# Side-chain substitutions in a minibinder against an alpha/beta hydrolase fold protein

The target was an alpha/beta hydrolase fold domain-containing protein from Hyphomicrobiales.

Target sequence: MVGNSAGAGLALAACQWLRDRGHRQPNAMVLISPAADASISRPEQVAIAARDPIQDIPGIIEAARLYAGELDVGHPFVSPLNGGFRSLAPMIISSGTRDLLYPDSVDIAARAKAVGVPAELHLLRDQPHNYALMPTPEGRQARKIILRAVA

Starting binder sequence: SPEKIIEIIFDPNKSPEEQLKELIKLFSKEKNEEAVLNILAGIVQINKELAKYVLSGKSEEAKKIKNAYKSSSGKSPEAFEEFKEFLEKL

Structure prediction before any mutation:
Amino acid sequence: MVGNSAGAGLALAACQWLRDRGHRQPNAMVLISPAADASISRPEQVAIAARDPIQDIPGIIEAARLYAGELDVGHPFVSPLNGGFRSLAPMIISSGTRDLLYPDSVDIAARAKAVGVPAELHLLRDQPHNYALMPTPEGRQARKIILRAVA
Amino acid sequence: SPEKIIEIIFDPNKSPEEQLKELIKLFSKEKNEEAVLNILAGIVQINKELAKYVLSGKSEEAKKIKNAYKSSSGKSPEAFEEFKEFLEKL
């Protein structure tokens, strides 16, 4: 299972939904620059946003509201960092640090490890949002690492 | 709602074409088409067969979402082709 940005958040929420209903997990989750906390409330995100060349906080909030529908943005379907991590599929997580969402990746990896779920966290300094999908040397290397990790 | 999105994507009795039509219907009352298409582009990646259907561009709905993805990936044909190759290898 793979997703990027909000799609990675949805992949994580979907695996929580599958677990809660007794359905089979995927063999692995690939989470590229995940958005997993729609509150955008960490103090460090303000400083990161100033250096983020792709995203801004108002744009992410608008997308989160459209996705949430009538749900509160803190609900685990919208913000899966608020959900339980026990018994989820193994995770491969990729983020650049010039992405206001990269703290979500750090927290996802920490939450997974705390409950014994395998998590690989691949951070690359100064890379932007979704760099693992870009036609750059860094993006190509990130995709090679991901393909090797899921093999 | 996210729950309905998940139910559609993981329904074993639905073809990719049926799944895509139902996903589009969930957002039919939203006026911001660009935002909806960007959300749908993110959603369809979660199901590999649905993603392949969208990338094929075989229906009007699939073409719209495929084009939204091209726009968001920096509007580079190279970026789009590398994404397709990566998704296929996963």

All structures and changes in binding described here were computed by a predictive model rather than measured.

## 1. Mutant S73L

The substitution S73L, in helix 5 of the binder, was predicted to be beneficial. Ser73 had made no lasting contact with the target, whereas leucine packed against target Leu133 and Met134. The longer, nonpolar side chain probably covered a hydrophobic patch that serine could not reach. This mutant became the best design so far.

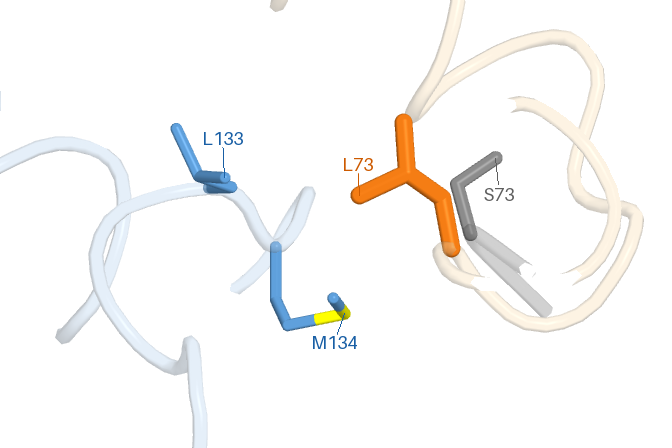
S73L is shown with target Leu133 and Met134, with the old side chain in gray, the new one in orange and target residues in blue. Here and below, any dashes link polar atoms that lie close in one sampled model; the text follows the consensus of the predictions, so the two can differ.

## 2. Mutant F86I/L87V

With F86I and L87V in helix 6, the binder was predicted to bind more weakly, and neither substitution was kept. Phe86 had lain against target Ile32, Leu133, Arg143, Ile146 and Leu147. Isoleucine retained Ile146 and Leu147 and, like the new Val87, met target Val2, but it gave up the rest. Binder Glu78 and Ala79 also lost contact with target Pro135. The smaller side chain probably could not span the surface covered by the ring, although the two substitutions were not separated.

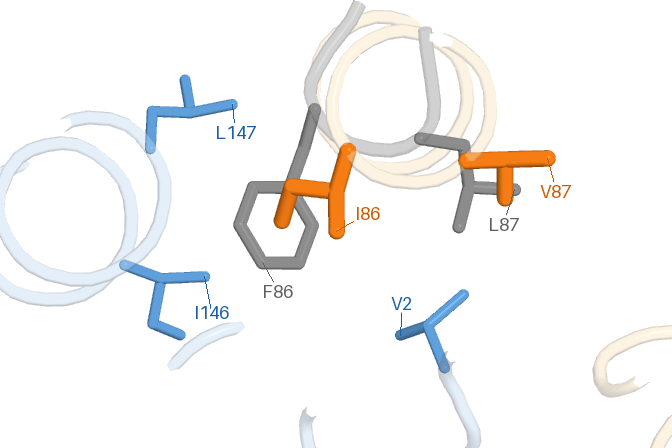
F86I and L87V are shown with target Val2, Ile146 and Leu147, with the old binder superimposed on the new pose.

## 3. Mutant V36L/A79L

The calculation disfavored the combination of V36L in helix 3 and A79L in helix 6, so it was set aside. Val36 had grazed target Leu66, and leucine there found no stable partner. Leu79 kept alanine's contact with target Pro135 and added Met134, but binder Leu73 lost Met134 at the same time. The enlarged side chain may simply have competed with a neighbor for the same surface.

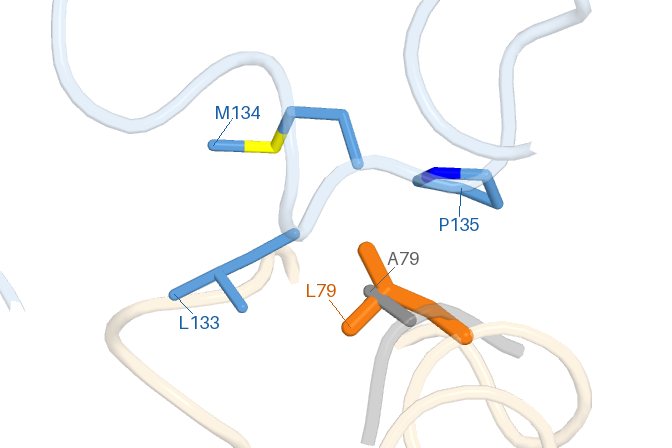
A79L is shown with target Leu133, Met134 and Pro135.

## 4. Mutant F83I

F83I, in helix 6, was predicted to be deleterious, and Phe83 stayed. Isoleucine packed against target Leu133, as phenylalanine had, and also reached Arg143. Elsewhere, however, binder Leu73 parted from target Met134, and binder Glu78 from target Pro135. The flat aromatic ring may have supported the surrounding packing in a way that a shorter, branched side chain could not.

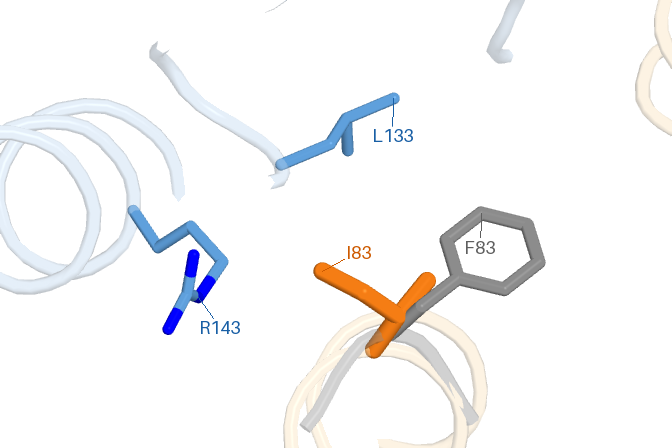
F83I is shown with target Leu133 and Arg143.

## 5. Mutant I46M

The mutant carrying I46M in helix 3 was predicted to bind more weakly and was discarded. Ile46 had rested against target Met1, Leu10 and Ala11. Methionine kept the latter residues but missed Met1, and binder Leu73 again lost target Met134. Since both side chains are hydrophobic, the difference probably lay in shape, with compact isoleucine fitting better than flexible, unbranched methionine.

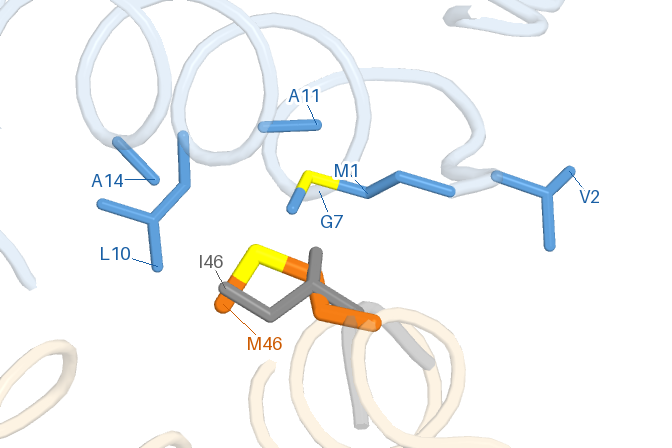
I46M is shown with target Met1, Val2, Gly7, Leu10, Ala11 and Ala14.

## 6. Mutant I5V/Y69F

Together, I5V in helix 1 and Y69F in helix 5 were predicted to be neutral. Ile5 had packed against target Leu10 and Tyr67, while valine only brushed Leu10. Removing the hydroxyl of Tyr69 eliminated its hydrogen bond to target Asn4, and binder Ile39 gained contact with target Tyr67. Either the lost interactions contributed little or the new packing offset them. The S73L mutant remained the best design so far.

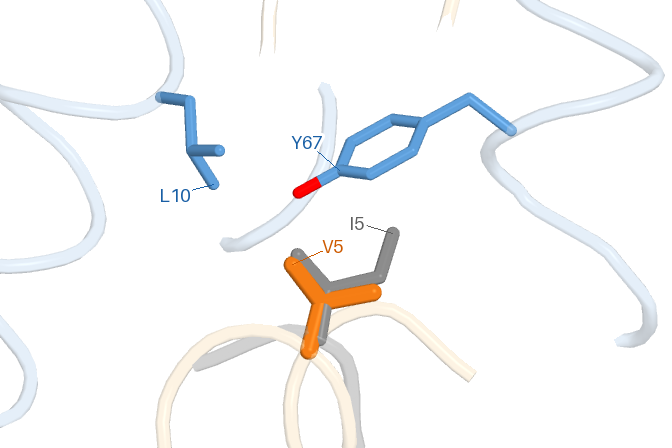
I5V is shown with target Leu10 and Tyr67.

## 7. Mutant E3D

E3D, in helix 1, left predicted binding essentially unchanged and was not adopted. Glu3 had formed a salt bridge with target Arg21 and packed against Phe77. The shorter aspartate kept the charge and the packing but lost the bridge. This suggested that the ion pair was worth little, as is common where water competes for charged groups.

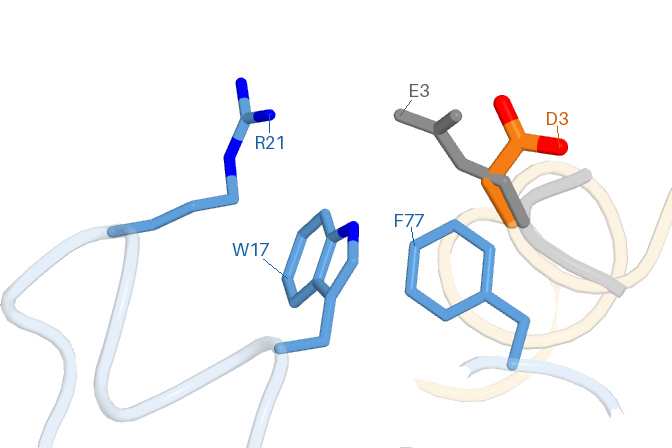
E3D is shown with target Trp17, Arg21 and Phe77.

## 8. Mutant F27A/L87A

F27A in helix 2, combined with L87A in helix 6, was predicted to be strongly deleterious, and both original residues were retained. Phe27 had only skimmed target Leu66, and Leu87 target Val2. The alanines made no persistent contact, and binder Ile39 also lost target Leu66. These small losses hardly explained so large a penalty. One or both bulky residues may have braced the binder's own helices, holding other side chains in position.

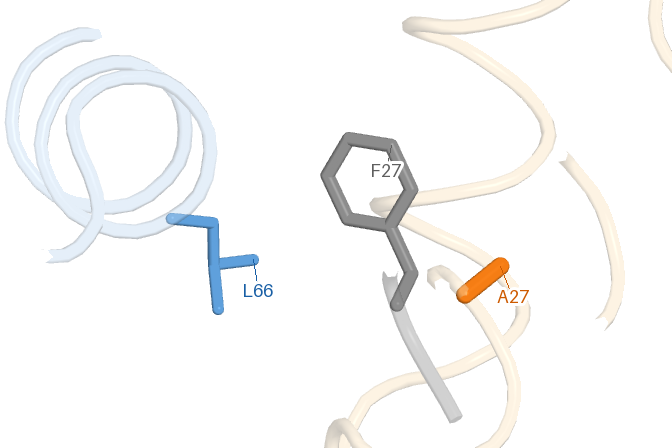
F27A is shown with target Leu66.

## 9. Mutant E3S/Q45I

A binder with E3S in helix 1 and Q45I in helix 3 was predicted to bind more tightly, and it became the best design so far. Ser3 stayed against target Phe77 without the salt bridge to Arg21. Ile45 stayed against target Gly3 but gave up glutamine's hydrogen bonding to Asn4, including that to its backbone. Meanwhile, binder Ile39 gained target Tyr67, and binder Ile46 exchanged target Met1 for Gly7.

Polar groups must shed water to pair at an interface, so nonpolar packing may have been the better bargain here. Isoleucine was a plausible source of the gain, but neither substitution was tested alone.

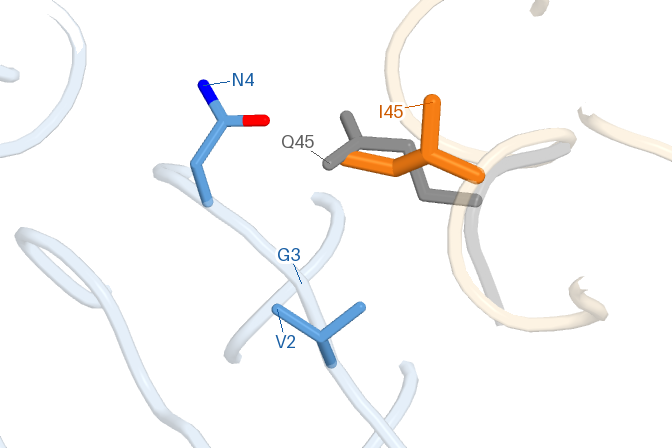
Q45I is shown with target Val2, Gly3 and Asn4.

## 10. Mutant A35I/L90G

Pairing A35I in helix 3 with L90G at the binder's C terminus was strongly disfavored by the calculation, and the pair was dropped. Ile35 packed against target Glu62, Ala63 and Leu66, where alanine had scarcely reached Leu66. Gly90, however, kept only a trace of leucine's packing with target Val2 and Leu147. Binder contacts with target Trp17, Met134 and Pro135 were also lost. Removal of a terminal hydrophobic anchor may have outweighed the new packing, or Ile35 may itself have shifted the binder unfavorably.

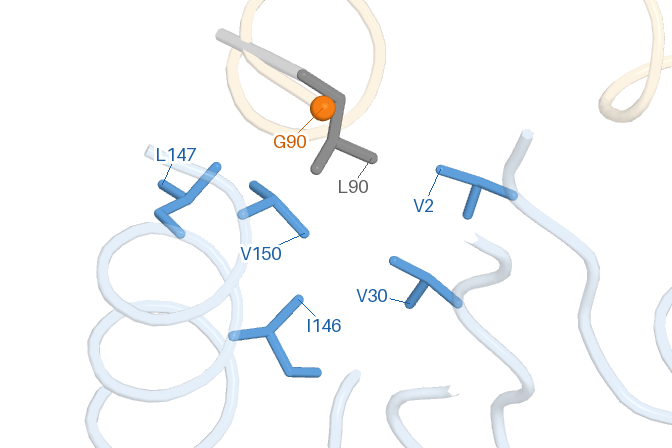
L90G is shown with target Val2, Val30, Ile146, Leu147 and Val150.

## 11. Mutant E7K/F27A

With E7K in helix 1 and F27A in helix 2, the binder was predicted to bind far more weakly. Glu7 had lain against target Trp17, but lysine held no steady contact, and Ala27 lost the marginal contact with target Leu66. A new backbone hydrogen bond between binder Ile46 and target Val2 did not compensate. Both mutants containing F27A fared very poorly, consistent with a structural role for Phe27, although the charge reversal could also have contributed. Neither substitution was carried forward.

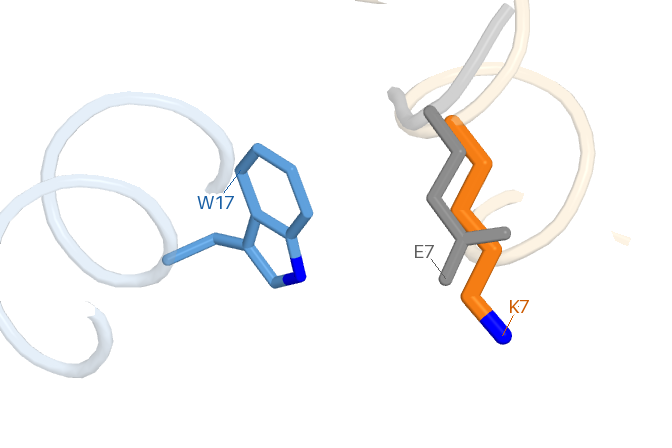
E7K is shown with target Trp17.

## 12. Mutant F10L/Y69T

The calculation favored F10L in helix 1 together with Y69T in helix 5, making this mutant the best design so far. Binder Phe10 had packed against target Met1 and Ala14, whereas leucine settled against Trp17 and Leu18. Binder Ile6 gained target Ala13, and binder Ile46 returned from target Gly7 to Met1. Thr69 had no lasting target contact, so the hydrogen bond to Asn4 again appeared dispensable. Leucine may have seated helix 1 better along the target helix, though its effect was not isolated from that of Y69T.

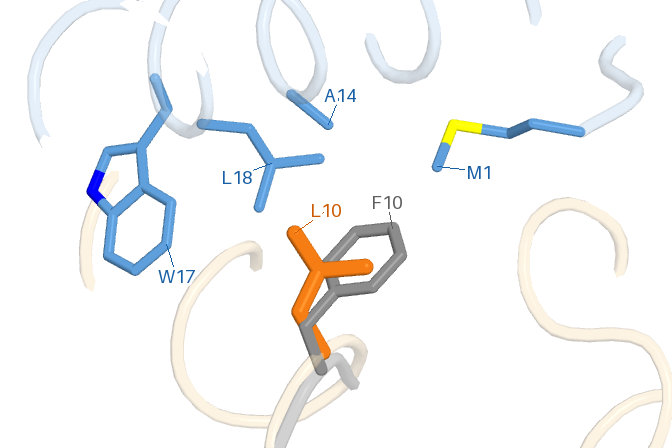
F10L is shown with target Met1, Ala14, Trp17 and Leu18.

## 13. Mutant L10W

At the same binder position, L10W was predicted to be deleterious, and leucine was kept. Tryptophan left target Trp17 and Leu18 for Met1 and Ala14, the partners phenylalanine had used. Binder Ile6, Glu7 and Ile46 lost their respective contacts with target Ala13, Trp17 and Ala11. Both aromatic residues thus adopted a similar arrangement, suggesting that a large ring here hindered the close fit of its neighbors.

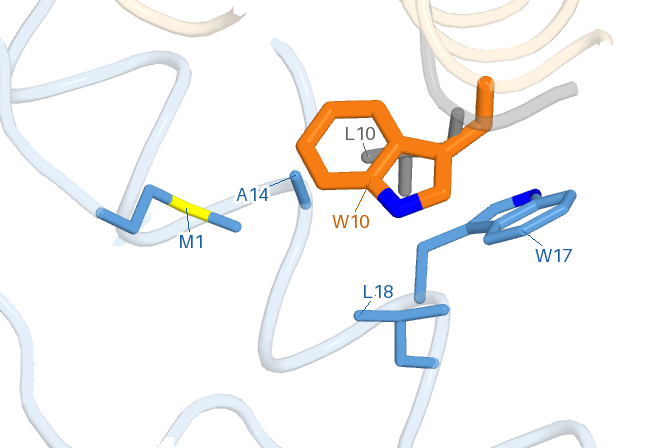
L10W is shown with target Met1, Ala14, Trp17 and Leu18.

## 14. Mutant F83H

Weaker binding was predicted for F83H in helix 6, which was not retained. Histidine preserved the contact with target Leu133, but binder Glu78 and Glu82 lost target Pro135, and binder Glu7 lost target Trp17. New contacts elsewhere with target Leu66 and Val2 did not make up the difference. Taken with F83I, the result suggested that this position needed both the size and the nonpolar character of phenylalanine.

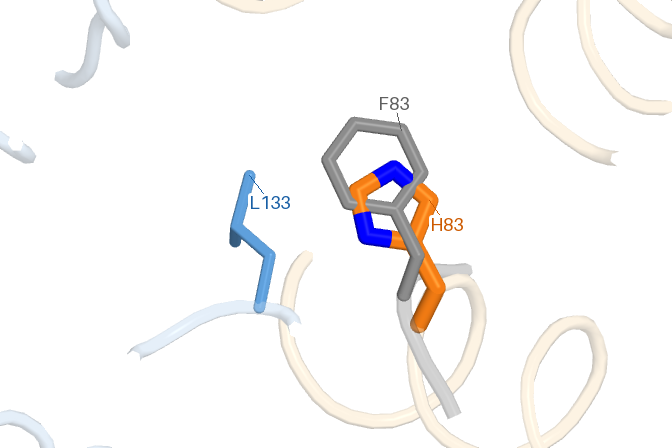
F83H is shown with target Leu133.

## 15. Mutant L73Q/L90M

The combination of L73Q in helix 5 and L90M at the C terminus was predicted to be strongly deleterious and was rejected. In the best design so far, Leu73 lay only lightly against target Leu133 and Met134, and glutamine merely grazed Leu133. Met90 kept leucine's partners, target Val2 and Leu147, and added Val30, Ile146 and Val150. The contacts therefore did not explain the outcome. A polar amide beside a hydrophobic patch and the ordering of a flexible methionine were both possible costs.

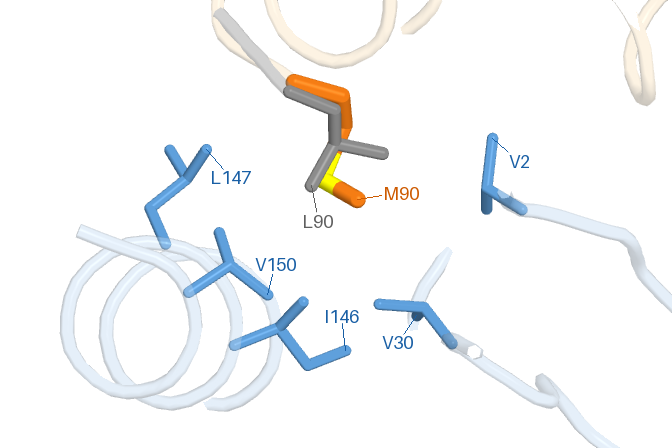
L90M is shown with target Val2, Val30, Ile146, Leu147 and Val150.

## 16. Mutant L73S/E82A

The mutant bearing L73S in helix 5 and E82A in helix 6 was predicted to bind much more weakly, so neither substitution was kept. Glu82 had packed against target Pro135 and formed salt bridges with Arg140 and Arg143, while alanine only just reached Arg143. The bridge from binder Glu78 to target Arg140 disappeared too, and Ser73 lost leucine's light contact with target Leu133 and Met134. Loss of the charged network probably mattered, but reversing the earlier favorable S73L could have accounted for part of the penalty.

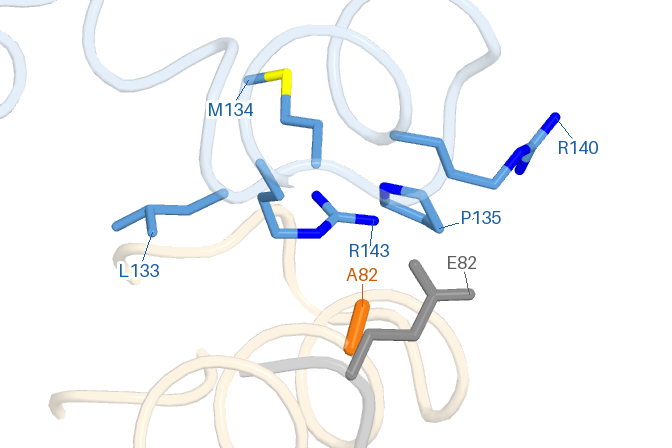
E82A is shown with target Leu133, Met134, Pro135, Arg140 and Arg143.

## 17. Mutant I9L

I9L, in helix 1, was predicted to be neutral, and isoleucine stayed. Both side chains made only glancing contact with target Leu10. Exchanging one hydrophobic isomer for another at the margin of the interface apparently changed little.

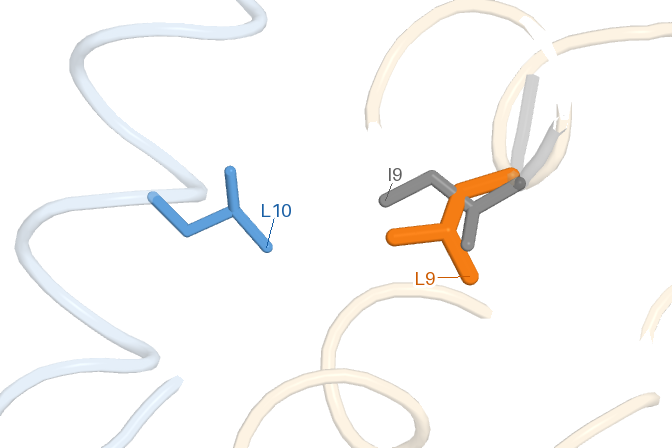
I9L is shown with target Leu10.

## The final design and what the predictions favored

The best design overall was mutant 12, which carried E3S, F10L, Q45I, Y69T and S73L. It was predicted to bind far more tightly than the starting binder, and its interface was modelled with confidence.

Final binder sequence: SPSKIIEIILDPNKSPEEQLKELIKLFSKEKNEEAVLNILAGIVIINKELAKYVLSGKSEEAKKIKNATKSSLGKSPEAFEEFKEFLEKL

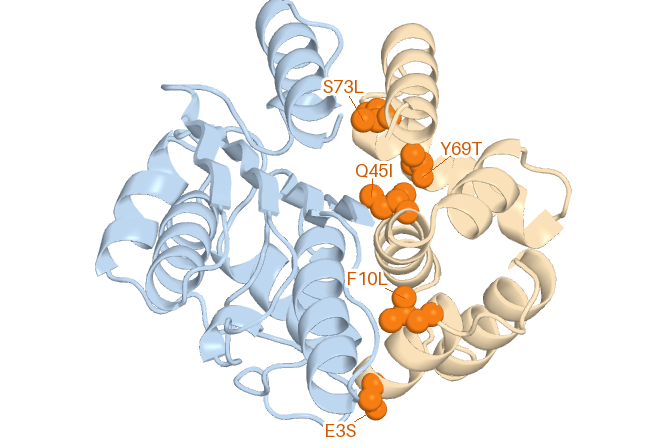
The final complex is shown with the target in pale blue, the binder in pale orange and the side chains that differ from the start as orange spheres.

The predictions favored a largely hydrophobic interface carried by binder helices 1, 3 and 6. In helix 1, Pro2, Ile5 and Ile6 covered a surface including target Leu10, Trp17, Tyr67 and Phe77, and binder position 10 did best with leucine against target Trp17 and Leu18. In helix 3, Ile39 and Ile43 met target Leu66 and Leu10, Ile45 lay against target Gly3, and isoleucine was preferred to methionine at position 46.

In helix 6, the calculation favored phenylalanine at position 83, against target Leu133, and probably at position 86, which also reached target Ile32, Ile146 and Leu147. Leucine was preferred to serine at nearby position 73. Paired substitutions also pointed to keeping acidic Glu82, alongside Glu78, opposite the target's Arg140 and Arg143 patch, and Leu90 against target Val2 and Leu147. By contrast, the polar interactions with target Arg21 and Asn4 appeared expendable.

The predictions argued against a bulky aromatic residue at binder position 10, a smaller or more polar one at position 83, and, less directly, the trimming of large hydrophobic residues such as Phe27 that scarcely met the target. Additional contacts did not by themselves improve predicted binding, which seemed to depend more on side chains that fitted without disturbing their neighbors.